Biochemist: The target is a bacterial pyruvate:ferredoxin oxidoreductase core domain-containing protein: MQEGGLEKHNLVLQKKYARIESREQRWEGLFAKDAEVILVAYGTMSRIARSAIRRLRAKGRNVGLIRPITLWPFPRKIFERVKSVGSRVKFLVVEMSYGQMLEDVLLAVNGKFPVEFLGRAGGGIPGEDEIIEKVTKGY

The starting antibody Fv, numbered sequentially along each chain, is: VH: EVQLQQSGAELVRPGALVKLSCKASGFTNNNYIIHWVKQRPEQGLEWIGWIYPSEGSTIYDPRFRGKASITADTSSNTAYLQLSSLTSEDAAVYYCATLALNSDEAQSYWGQGTTLTVSA VL: DIQMTQSPSSLFASLGGKVTITCKASQDINKYLAWFQHKPGKGPRLLIHYASYLQPGIPSRFSGSGSGRDYSFSISNLEPEDIATYYCLQSNSSYTFGGGTKLEIK

Structure prediction before any mutation:
């Protein structure tokens, strides 16, 4: 057996395992199919986002949620499958981190929809009132 | 294909202010984040912060608050790093970059770097 | 605020040999760790993301592993083009580079 053959075999196995791991995407959707604005949030922020959505929908705003369950692999497929009313859907990423989920959403959306951000600016956690204000300021 | 083109070398005096630029091309739209990174010869790489030009949102490492100001001009696809009250500690090579690292299809593009010299 | 300790700060190695570089995080970074190669006059080049996933076009002689707080990076069958400084970068919370490892080959 030749050294080159063993190295090539190991490379194929490494790529196979990486591909398997990257295909396990899980998420939860709430009102996302009909939304004019889709919030993207997980963990603590998803609970706050759901509360904001209840208040926004009570006021007649068609707002949904995508909640990533797996953060790696990031559930890119849900963003490829998004249907909306016309061409006016936009995403609002809400996170306590430093834009890491914003980066994932930007890659997944690939310029097809507007993406807005509400995150940690100086240490605060976004609140439900801040989410509602961000959504309604869009005129 | 994505390219980040940075402005030329700068020689500045202590106490002065400098503004470095990073022009992005090859992106399909304004949906990208530009990071700034400082490199001193013996200190390695330090993350300064980022801007999302589409919205103007910024985040900074606490060590660079008050020193660095990141802005962008979406009409020219250019991000800027402004450094104030310059000292010898600010002499470095500064890079702009994308750092989309947490995706299973991670991507990272870097400018060529801008050398900043601070001389009395 | 996550600190990254990269070791060693410098290495000398022979052509065809193998080197290993480590990065230790001050807290769990959930495999959100990348490895970069940096050569003078150029921007860093991403080699590995999520601790162990090679970027397209990167030779299999580069490898990474680890979880939690402890990560390692190896180059086997060293070639002259591997002369560079190598950095880890955590992206679990904010962005923190390791101190770097300068690799020289004799």
């Amino acid at each position: 057996m030749q050294e080159g053959g063993l190295e090539k075999h190991n490379l194929v196995l490494q790529k196979k395992y990486a591909r398997i791991e990257s295909r396990e995407q899980r998420w939860e959707g709430l009102f996302a199919k009909d939304a004019e604005v889709i919030l993207v949030a997980y963990g603590t922020m998803s609970r706050i986002a759901r509360s904001a959505i209840r208040r926004l929908r009570a006021k007649g705003r068609n707002v949904g949620l995508i909640r990533p369950i797996t953060l790696w692999p990031f559930p890119r497929k849900i963003f490829e499958r998004v249907k909306s009313v016309g061409s006016r859907v936009k995403f609002l990423v809400v996170e306590m981190s430093y834009g890491q989920m914003l980066e994932d959403v930007l890659l997944a959306v690939n310029g097809k929809f507007p993406v807005e951000f509400l995150g940690r600016a100086g240490g605060g956690i976004p609140g439900e009132d801040e989410i509602i204000e961000k959504v309604t300021k869009g005129y | 294909e994505v390219q980040l083109q940075q402005s030329g070398a700068e020689l500045v005096r202590p106490g002065a202010l400098v503004k470095l630029s990073c022009k992005a091309s090859g992106f399909t739209n304004n949906n990208y984040i530009i990071h700034w990174v400082k490199q001193r010869p013996e200190q390695g790489l330090e993350w300064i912060g980022w801007i999302y030009p589409s919205e103007g949102s910024t985040i900074y490492d606490p060590r660079f608050r008050g020193k660095a100001s990141i802005t962008a001009d979406t009409s020219s696809n250019t991000a800027y790093l402004q450094l104030s009250s310059l000292t010898s500690e600010d002499a470095a090579v500064y890079y702009c970059a994308t750092l989309a690292l947490n995706s299973d299809e991670a991507q990272s593009y870097w400018g060529q770097g801008t050398t900043l010299t601070v001389s009395a | 605020d996550i600190q990254m300790t990269q070791s060693p700060s410098s290495l000398f190695a022979s052509l065809g040999g193998k080197v290993t570089i480590t990065c230790k995080a001050s807290q769990d970074i959930n495999k959100y760790l990348a490895w970069f190669q940096h050569k003078p006059g150029k921007g860093p080049r991403l080699l590995i993301h999520y601790a162990s996933y090679l970027q397209p076009g990167i030779p299999s002689r580069f490898s990474g592993s680890g979880s939690g707080r402890d990560y390692s990076f190896s180059i086997s069958n060293l070639e002259p083009e591997d002369i560079a400084t190598y950095y880890c970068l955590q992206s679990n919370s904010s962005y923190t580079f390791g101190g770097g490892t300068k690799l020289e080959i004799k």

Structural biologist: Every structure and effect here is predicted, and none comes from a binding measurement.

Biochemist: The first round makes heavy-chain S57V and light-chain Y32E and Y50W. The serine grazes target Phe117, and both tyrosines lie against Trp72. What happens to the complex's strength?

Structural biologist: It is predicted to weaken. The antibody shifts pose, with both light-chain replacements meeting target Lys83 and the valine meeting Glu103 and Leu106. Losing the aromatic pair at Trp72 may contribute.

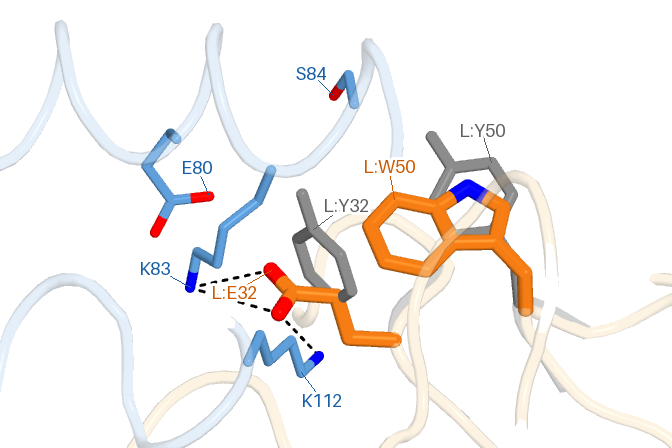
Light-chain Y32E and Y50W near target Lys83, Ser84 and Lys112, old binder overlaid on the new pose, with old side chains gray, new ones orange and target residues blue. In every panel, a dashed line is a polar contact in that particular model; the text counts only contacts that most of the models share.

Biochemist: Take heavy-chain I33P and D104N with light-chain S52R and Y95F. The isoleucine touches target Leu102, Glu103 and Leu106, the aspartate Trp72 and Pro73, the tyrosine Gln100, and the serine nothing consistently. Would binding differ?

Structural biologist: Yes, it should be weaker, again in another pose. The proline moves to target Gly111, the asparagine to Ser84 and the phenylalanine to Asn110, obscuring individual effects.

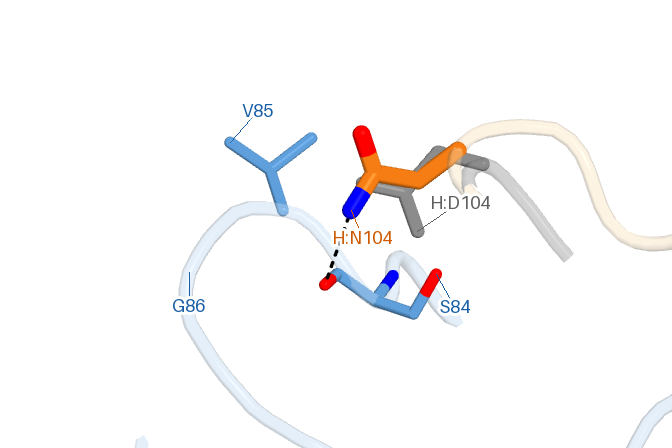
Heavy-chain D104N near target Ser84, Val85 and Gly86, old binder overlaid on the new pose.

Biochemist: Say what heavy-chain N31R and Y32T with light-chain S52A and S94L do. Asn31 touches target Leu106, while Ser94 touches Tyr98 and hydrogen-bonds through its backbone to Gln100. The others lack steady contacts.

Structural biologist: They loosen the modelled interaction. The arginine finds no steady partner, and the leucine keeps target Tyr98 but loses the Gln100 bond. Either loss could matter.

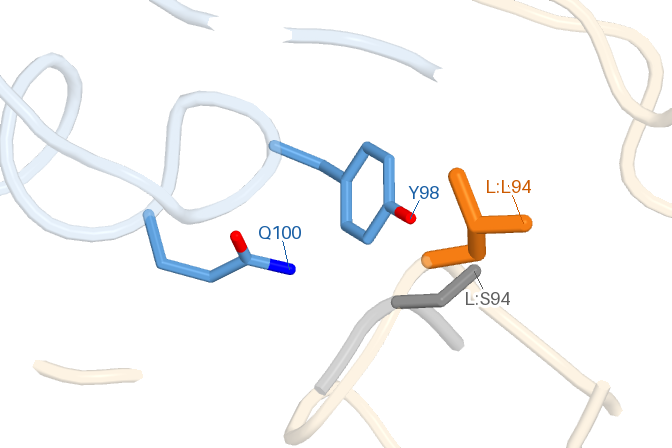
Light-chain S94L beside target Tyr98 and Gln100.

Biochemist: What do heavy-chain N31Q, Y32V and N102L do to the complex? Asn102, in CDR-H3, only brushes target Leu71, Trp72, Gln100 and Asp104.

Structural biologist: They strengthen it in the prediction, giving a new template. The longer glutamine keeps target Leu106 and hydrogen-bonds to the Phe113 backbone, while the leucine settles against Gln100 and Asp104. Both plausibly help; the valine makes no steady contact.

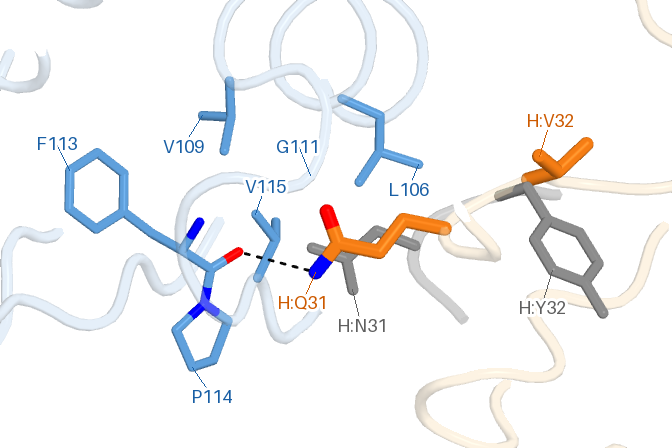
Heavy-chain N31Q and Y32V near target Leu106 and Phe113.

Biochemist: Would heavy-chain T28I with light-chain S94A and Y95R bind differently from that template? The threonine hydrogen-bonds to target Asn110, the serine meets Tyr98 and Gln100, and the tyrosine touches Gln100.

Structural biologist: No, predicted binding is essentially unchanged, so the template stays. The isoleucine rests on target Asn110 and Gly111, the alanine keeps Tyr98, and the arginine makes only glancing contacts. New heavy-chain bonds to the Gly111 backbone may offset the losses.

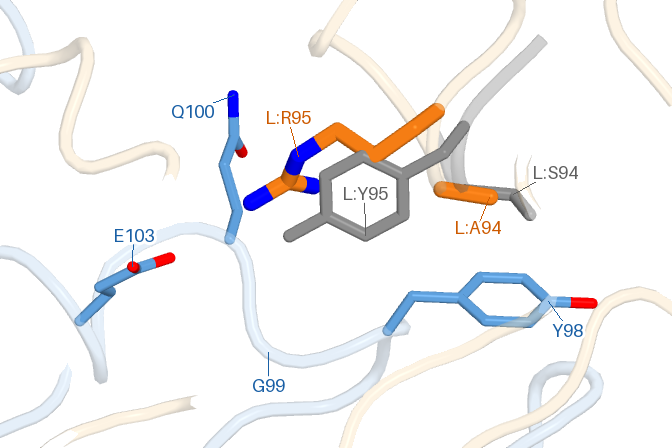
Light-chain Y95R and S94A near target Tyr98, Gln100 and Glu103.

Biochemist: Consider heavy-chain T28S, W50Q and A100H with light-chain H49V. Thr28 bonds to target Asn110, Trp50 covers Tyr98 and Phe117, Ala100 touches Leu107, and His49 touches Trp72. How does the interaction respond?

Structural biologist: It is expected to loosen greatly, and no reliable arrangement emerges. Removing the tryptophan's broad ring or crowding the alanine's site could be responsible.

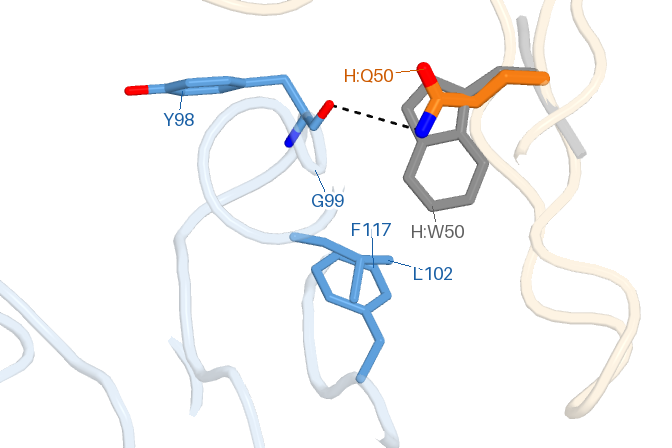
Heavy-chain W50Q with target Tyr98, Leu102 and Phe117.

Biochemist: Now heavy-chain T28P and D104P with light-chain S91T. Thr28 still bonds to target Asn110, and Ser91's backbone to Gln100. The aspartate touches Trp72 and pairs with Arg76, but sits near acidic Glu21. Is the complex's strength affected?

Structural biologist: Predicted strength rises, and this becomes the template. Pro104 nestles among target Tyr17, Ile20, Glu21, Trp72 and Pro73, Pro28 touches Asn110, and Thr91 only skims Gln100. Relieving charge repulsion may help, though no replacement is isolated.

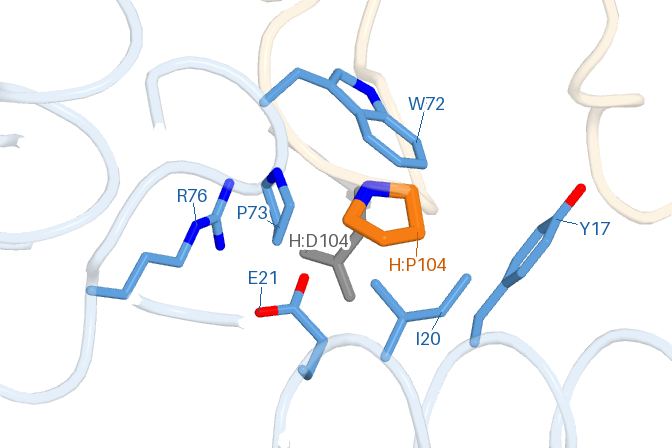
Heavy-chain D104P among target Tyr17, Ile20, Glu21, Trp72 and Pro73.

Biochemist: Would heavy-chain E105M with light-chain N92Q and S93W change binding? The glutamate touches target Tyr17; the asparagine grazes Gln100 and the serine Tyr98.

Structural biologist: Not appreciably in the model, and the template stands. The tryptophan gains target Met96, Ser97 and a backbone bond with Tyr98, but CDR-H3 loses contacts with Tyr17, Leu71 and Trp72, perhaps cancelling the gain.

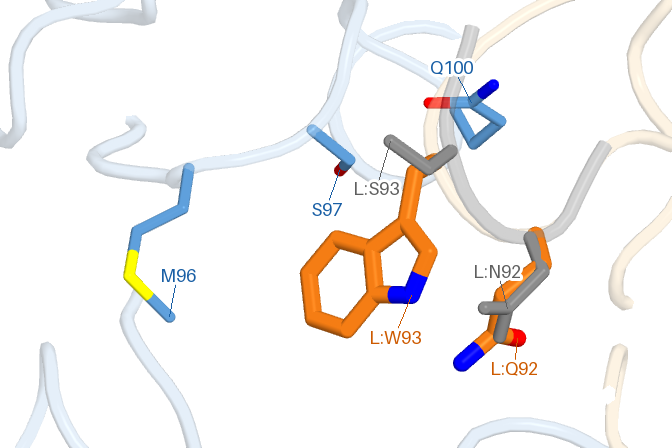
Light-chain S93W and N92Q near target Met96, Ser97 and Gln100.

Biochemist: Tell me about heavy-chain E55D with light-chain Y32G, Y50G and N92D. The glutamate touches target Glu116, bonds to the Phe117 backbone and pairs with Lys134. Tyr50 touches Trp72, while Tyr32 and Asn92 make faint contacts.

Structural biologist: The computed interaction loosens. Asp55 keeps the backbone bond but seems too short for target Lys134, and neither glycine holds a contact. Lost reach and lost aromatic surface probably both count.

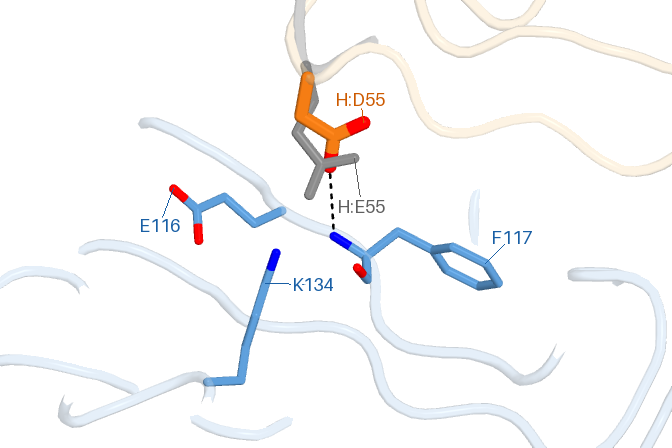
Heavy-chain E55D beside target Glu116, Phe117 and Lys134.

Biochemist: What do heavy-chain A100L and light-chain Y53K and T91I do to the complex? The alanine touches target Glu103 and Leu107, the tyrosine spans Lys16, Tyr17 and Trp72, and the threonine skims Gln100.

Structural biologist: They weaken it greatly, by prediction. The lysine keeps only target Trp72, the leucine loses Leu107, and CDR-H3 loses backbone bonds to Glu103 and Asp104, though the isoleucine bonds to Gln100. Extra bulk at position 100 may displace the loop.

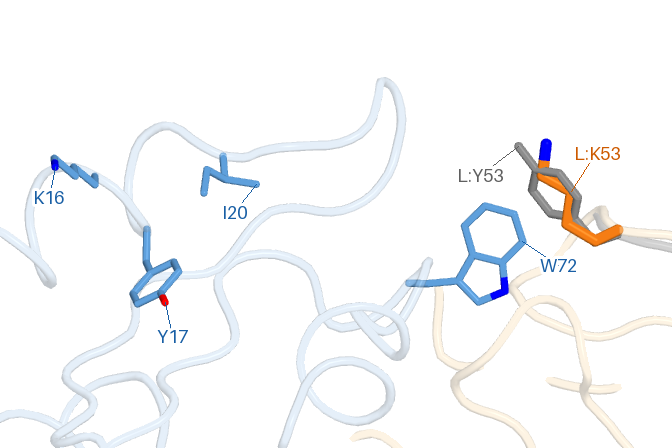
Light-chain Y53K beside target Lys16, Tyr17 and Trp72.

Biochemist: Would heavy-chain Y52D and E105T with light-chain Y53E bind differently? Tyr52 touches target Leu106 and Val115, bonding to the latter's backbone. Glu105 and Tyr53 both meet Tyr17.

Structural biologist: Yes, far more weakly in the prediction, with no dependable placement. Putting acids where rings covered largely nonpolar surface is a likely cause.

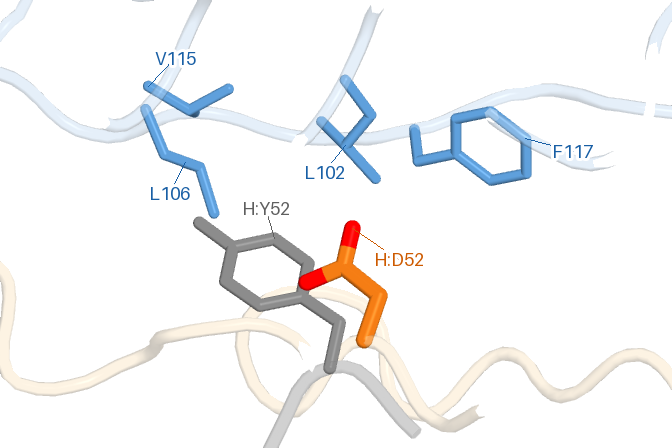
Heavy-chain Y52D near target Leu106 and Val115, the variant overlaid on the earlier pose.

Biochemist: Say what heavy-chain T98K and P104A with light-chain L54A do. The threonine brushes target Glu103, the proline lies between Tyr17 and Pro73, and the leucine touches His9 and Leu13.

Structural biologist: They loosen the predicted interaction, despite a salt bridge from the lysine to target Glu103. The alanines give up Pro73, His9 and Leu13, and a CDR-H3 backbone bond to Glu103 disappears, apparently outweighing the new pair.

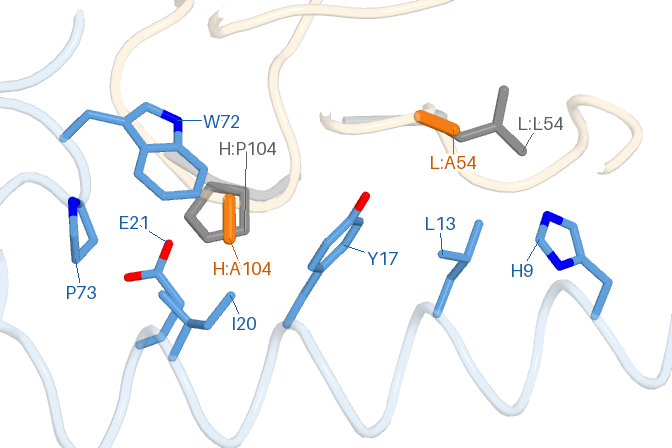
Heavy-chain P104A and light-chain L54A near target His9, Leu13, Glu21 and Pro73.

Biochemist: How do heavy-chain V32F, I33V and L102Q with light-chain N92Y affect strength? The isoleucine touches target Leu102, Glu103 and Leu106; the leucine touches Leu71, Phe74, Gln100, Met101 and Asp104. The others make marginal contacts.

Structural biologist: The modelled complex weakens. The glutamine keeps the backbone bonds but loses most of the packing, suggesting this pocket prefers a nonpolar side chain. Val33 loses target Leu106, and the new rings add little.

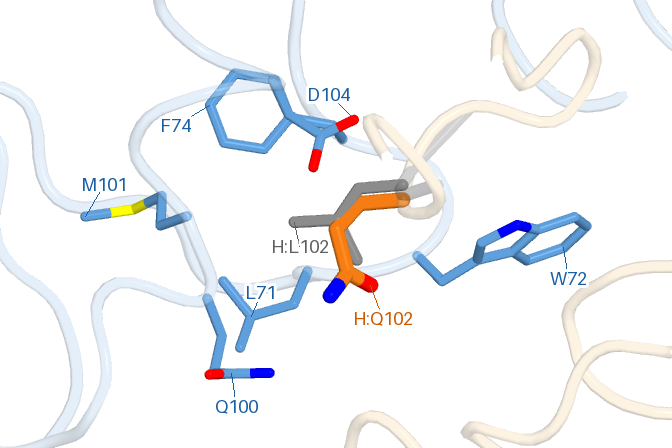
Heavy-chain L102Q among target Leu71, Phe74, Met101 and Asp104.

Biochemist: Would heavy-chain N29G with light-chain Y32E and S93Q alter binding? The asparagine touches target Gly111, the tyrosine grazes Leu71, Trp72 and Gln100, and the serine grazes Tyr98.

Structural biologist: Yes, weaker binding is expected. All three new residues make only faint contact, and CDR-H3 loses target Ile20 and a bond to Trp72. The tyrosine may support that loop, but the contacts leave this uncertain.

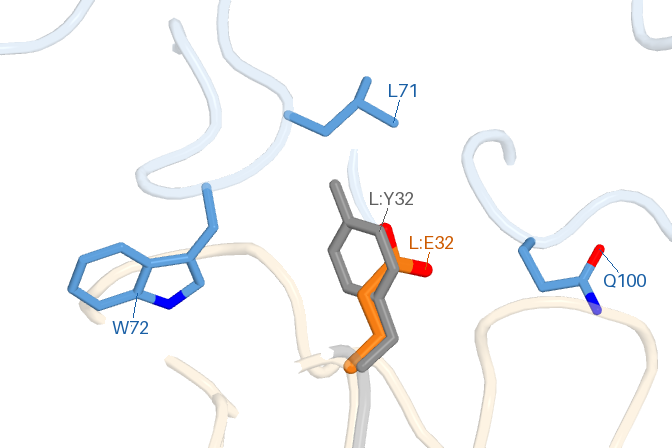
Light-chain Y32E near target Leu71, Trp72 and Gln100.

Biochemist: Say what heavy-chain I33V and P104S with light-chain S93D and S94G do. The isoleucine meets target Leu102, Glu103 and Leu106, the proline lies in the patch around Glu21, and both serines border Tyr98.

Structural biologist: They tighten the predicted interaction and become the template. Ser104 hydrogen-bonds to target Glu21, Asp93 bonds to Ser97, and heavy-chain Glu105 regains its salt bridge with Arg76. These polar gains may outweigh the packing surrendered by the proline, isoleucine and Ser94.

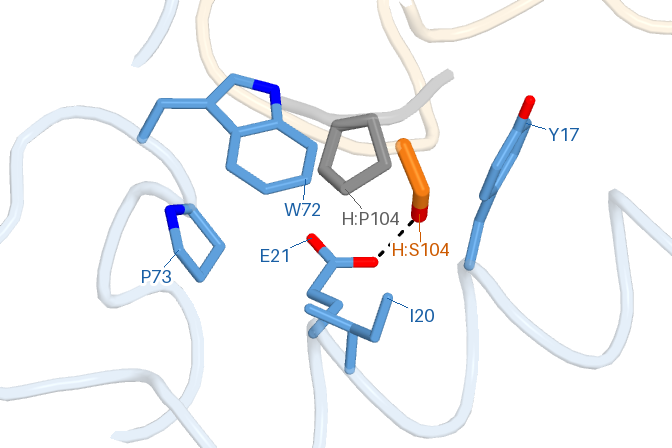
Heavy-chain P104S near target Tyr17, Glu21 and Trp72.

Biochemist: Which design is best overall?

Structural biologist: That one, predicted to bind far better than the start. It carries heavy-chain T28P, N31Q, Y32V, I33V, N102L and D104S, and light-chain S91T, S93D and S94G: VH: EVQLQQSGAELVRPGALVKLSCKASGFPNNQVVIHWVKQRPEQGLEWIGWIYPSEGSTIYDPRFRGKASITADTSSNTAYLQLSSLTSEDAAVYYCATLALLSSEAQSYWGQGTTLTVSA VL: DIQMTQSPSSLFASLGGKVTITCKASQDINKYLAWFQHKPGKGPRLLIHYASYLQPGIPSRFSGSGSGRDYSFSISNLEPEDIATYYCLQTNDGYTFGGGTKLEIK

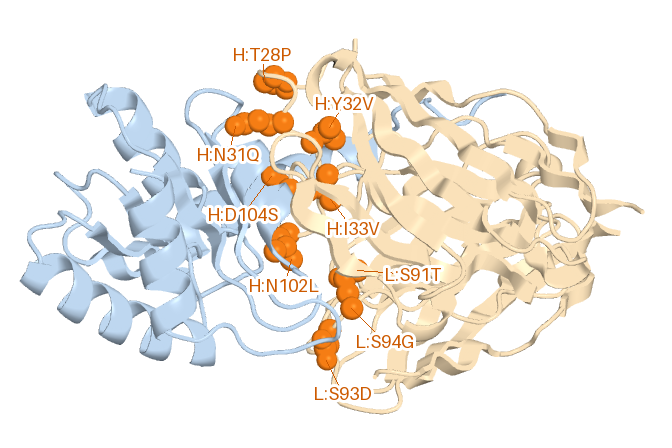
The whole final complex, target pale blue and binder pale orange, with side chains differing from the start as orange spheres.

Biochemist: What does this target want from a binder?

Structural biologist: The predictions favor aromatic cover on two patches: heavy-chain Trp50 and Tyr52 over target Leu102, Leu106, Val115 and Phe117, and light-chain Tyr50 and Tyr53 around Trp72 and Tyr17. In CDR-H3 they favor a small residue at 100, leucine at 102 against target Leu71, Phe74 and Met101, and serine or proline at 104 beside Glu21.

Polar groups seem to need the right reach: heavy-chain Gln31 to the target's Phe113 backbone, His35 to Glu103, Glu55 to Lys134 and Glu105 to Arg76, plus light-chain Asp93 to Ser97. The predictions discourage trading the aromatic rings for charged or tiny residues, enlarging heavy-chain Ala100, or making heavy-chain Leu102 polar. Since replacements always come in groups, each individual preference remains an inference.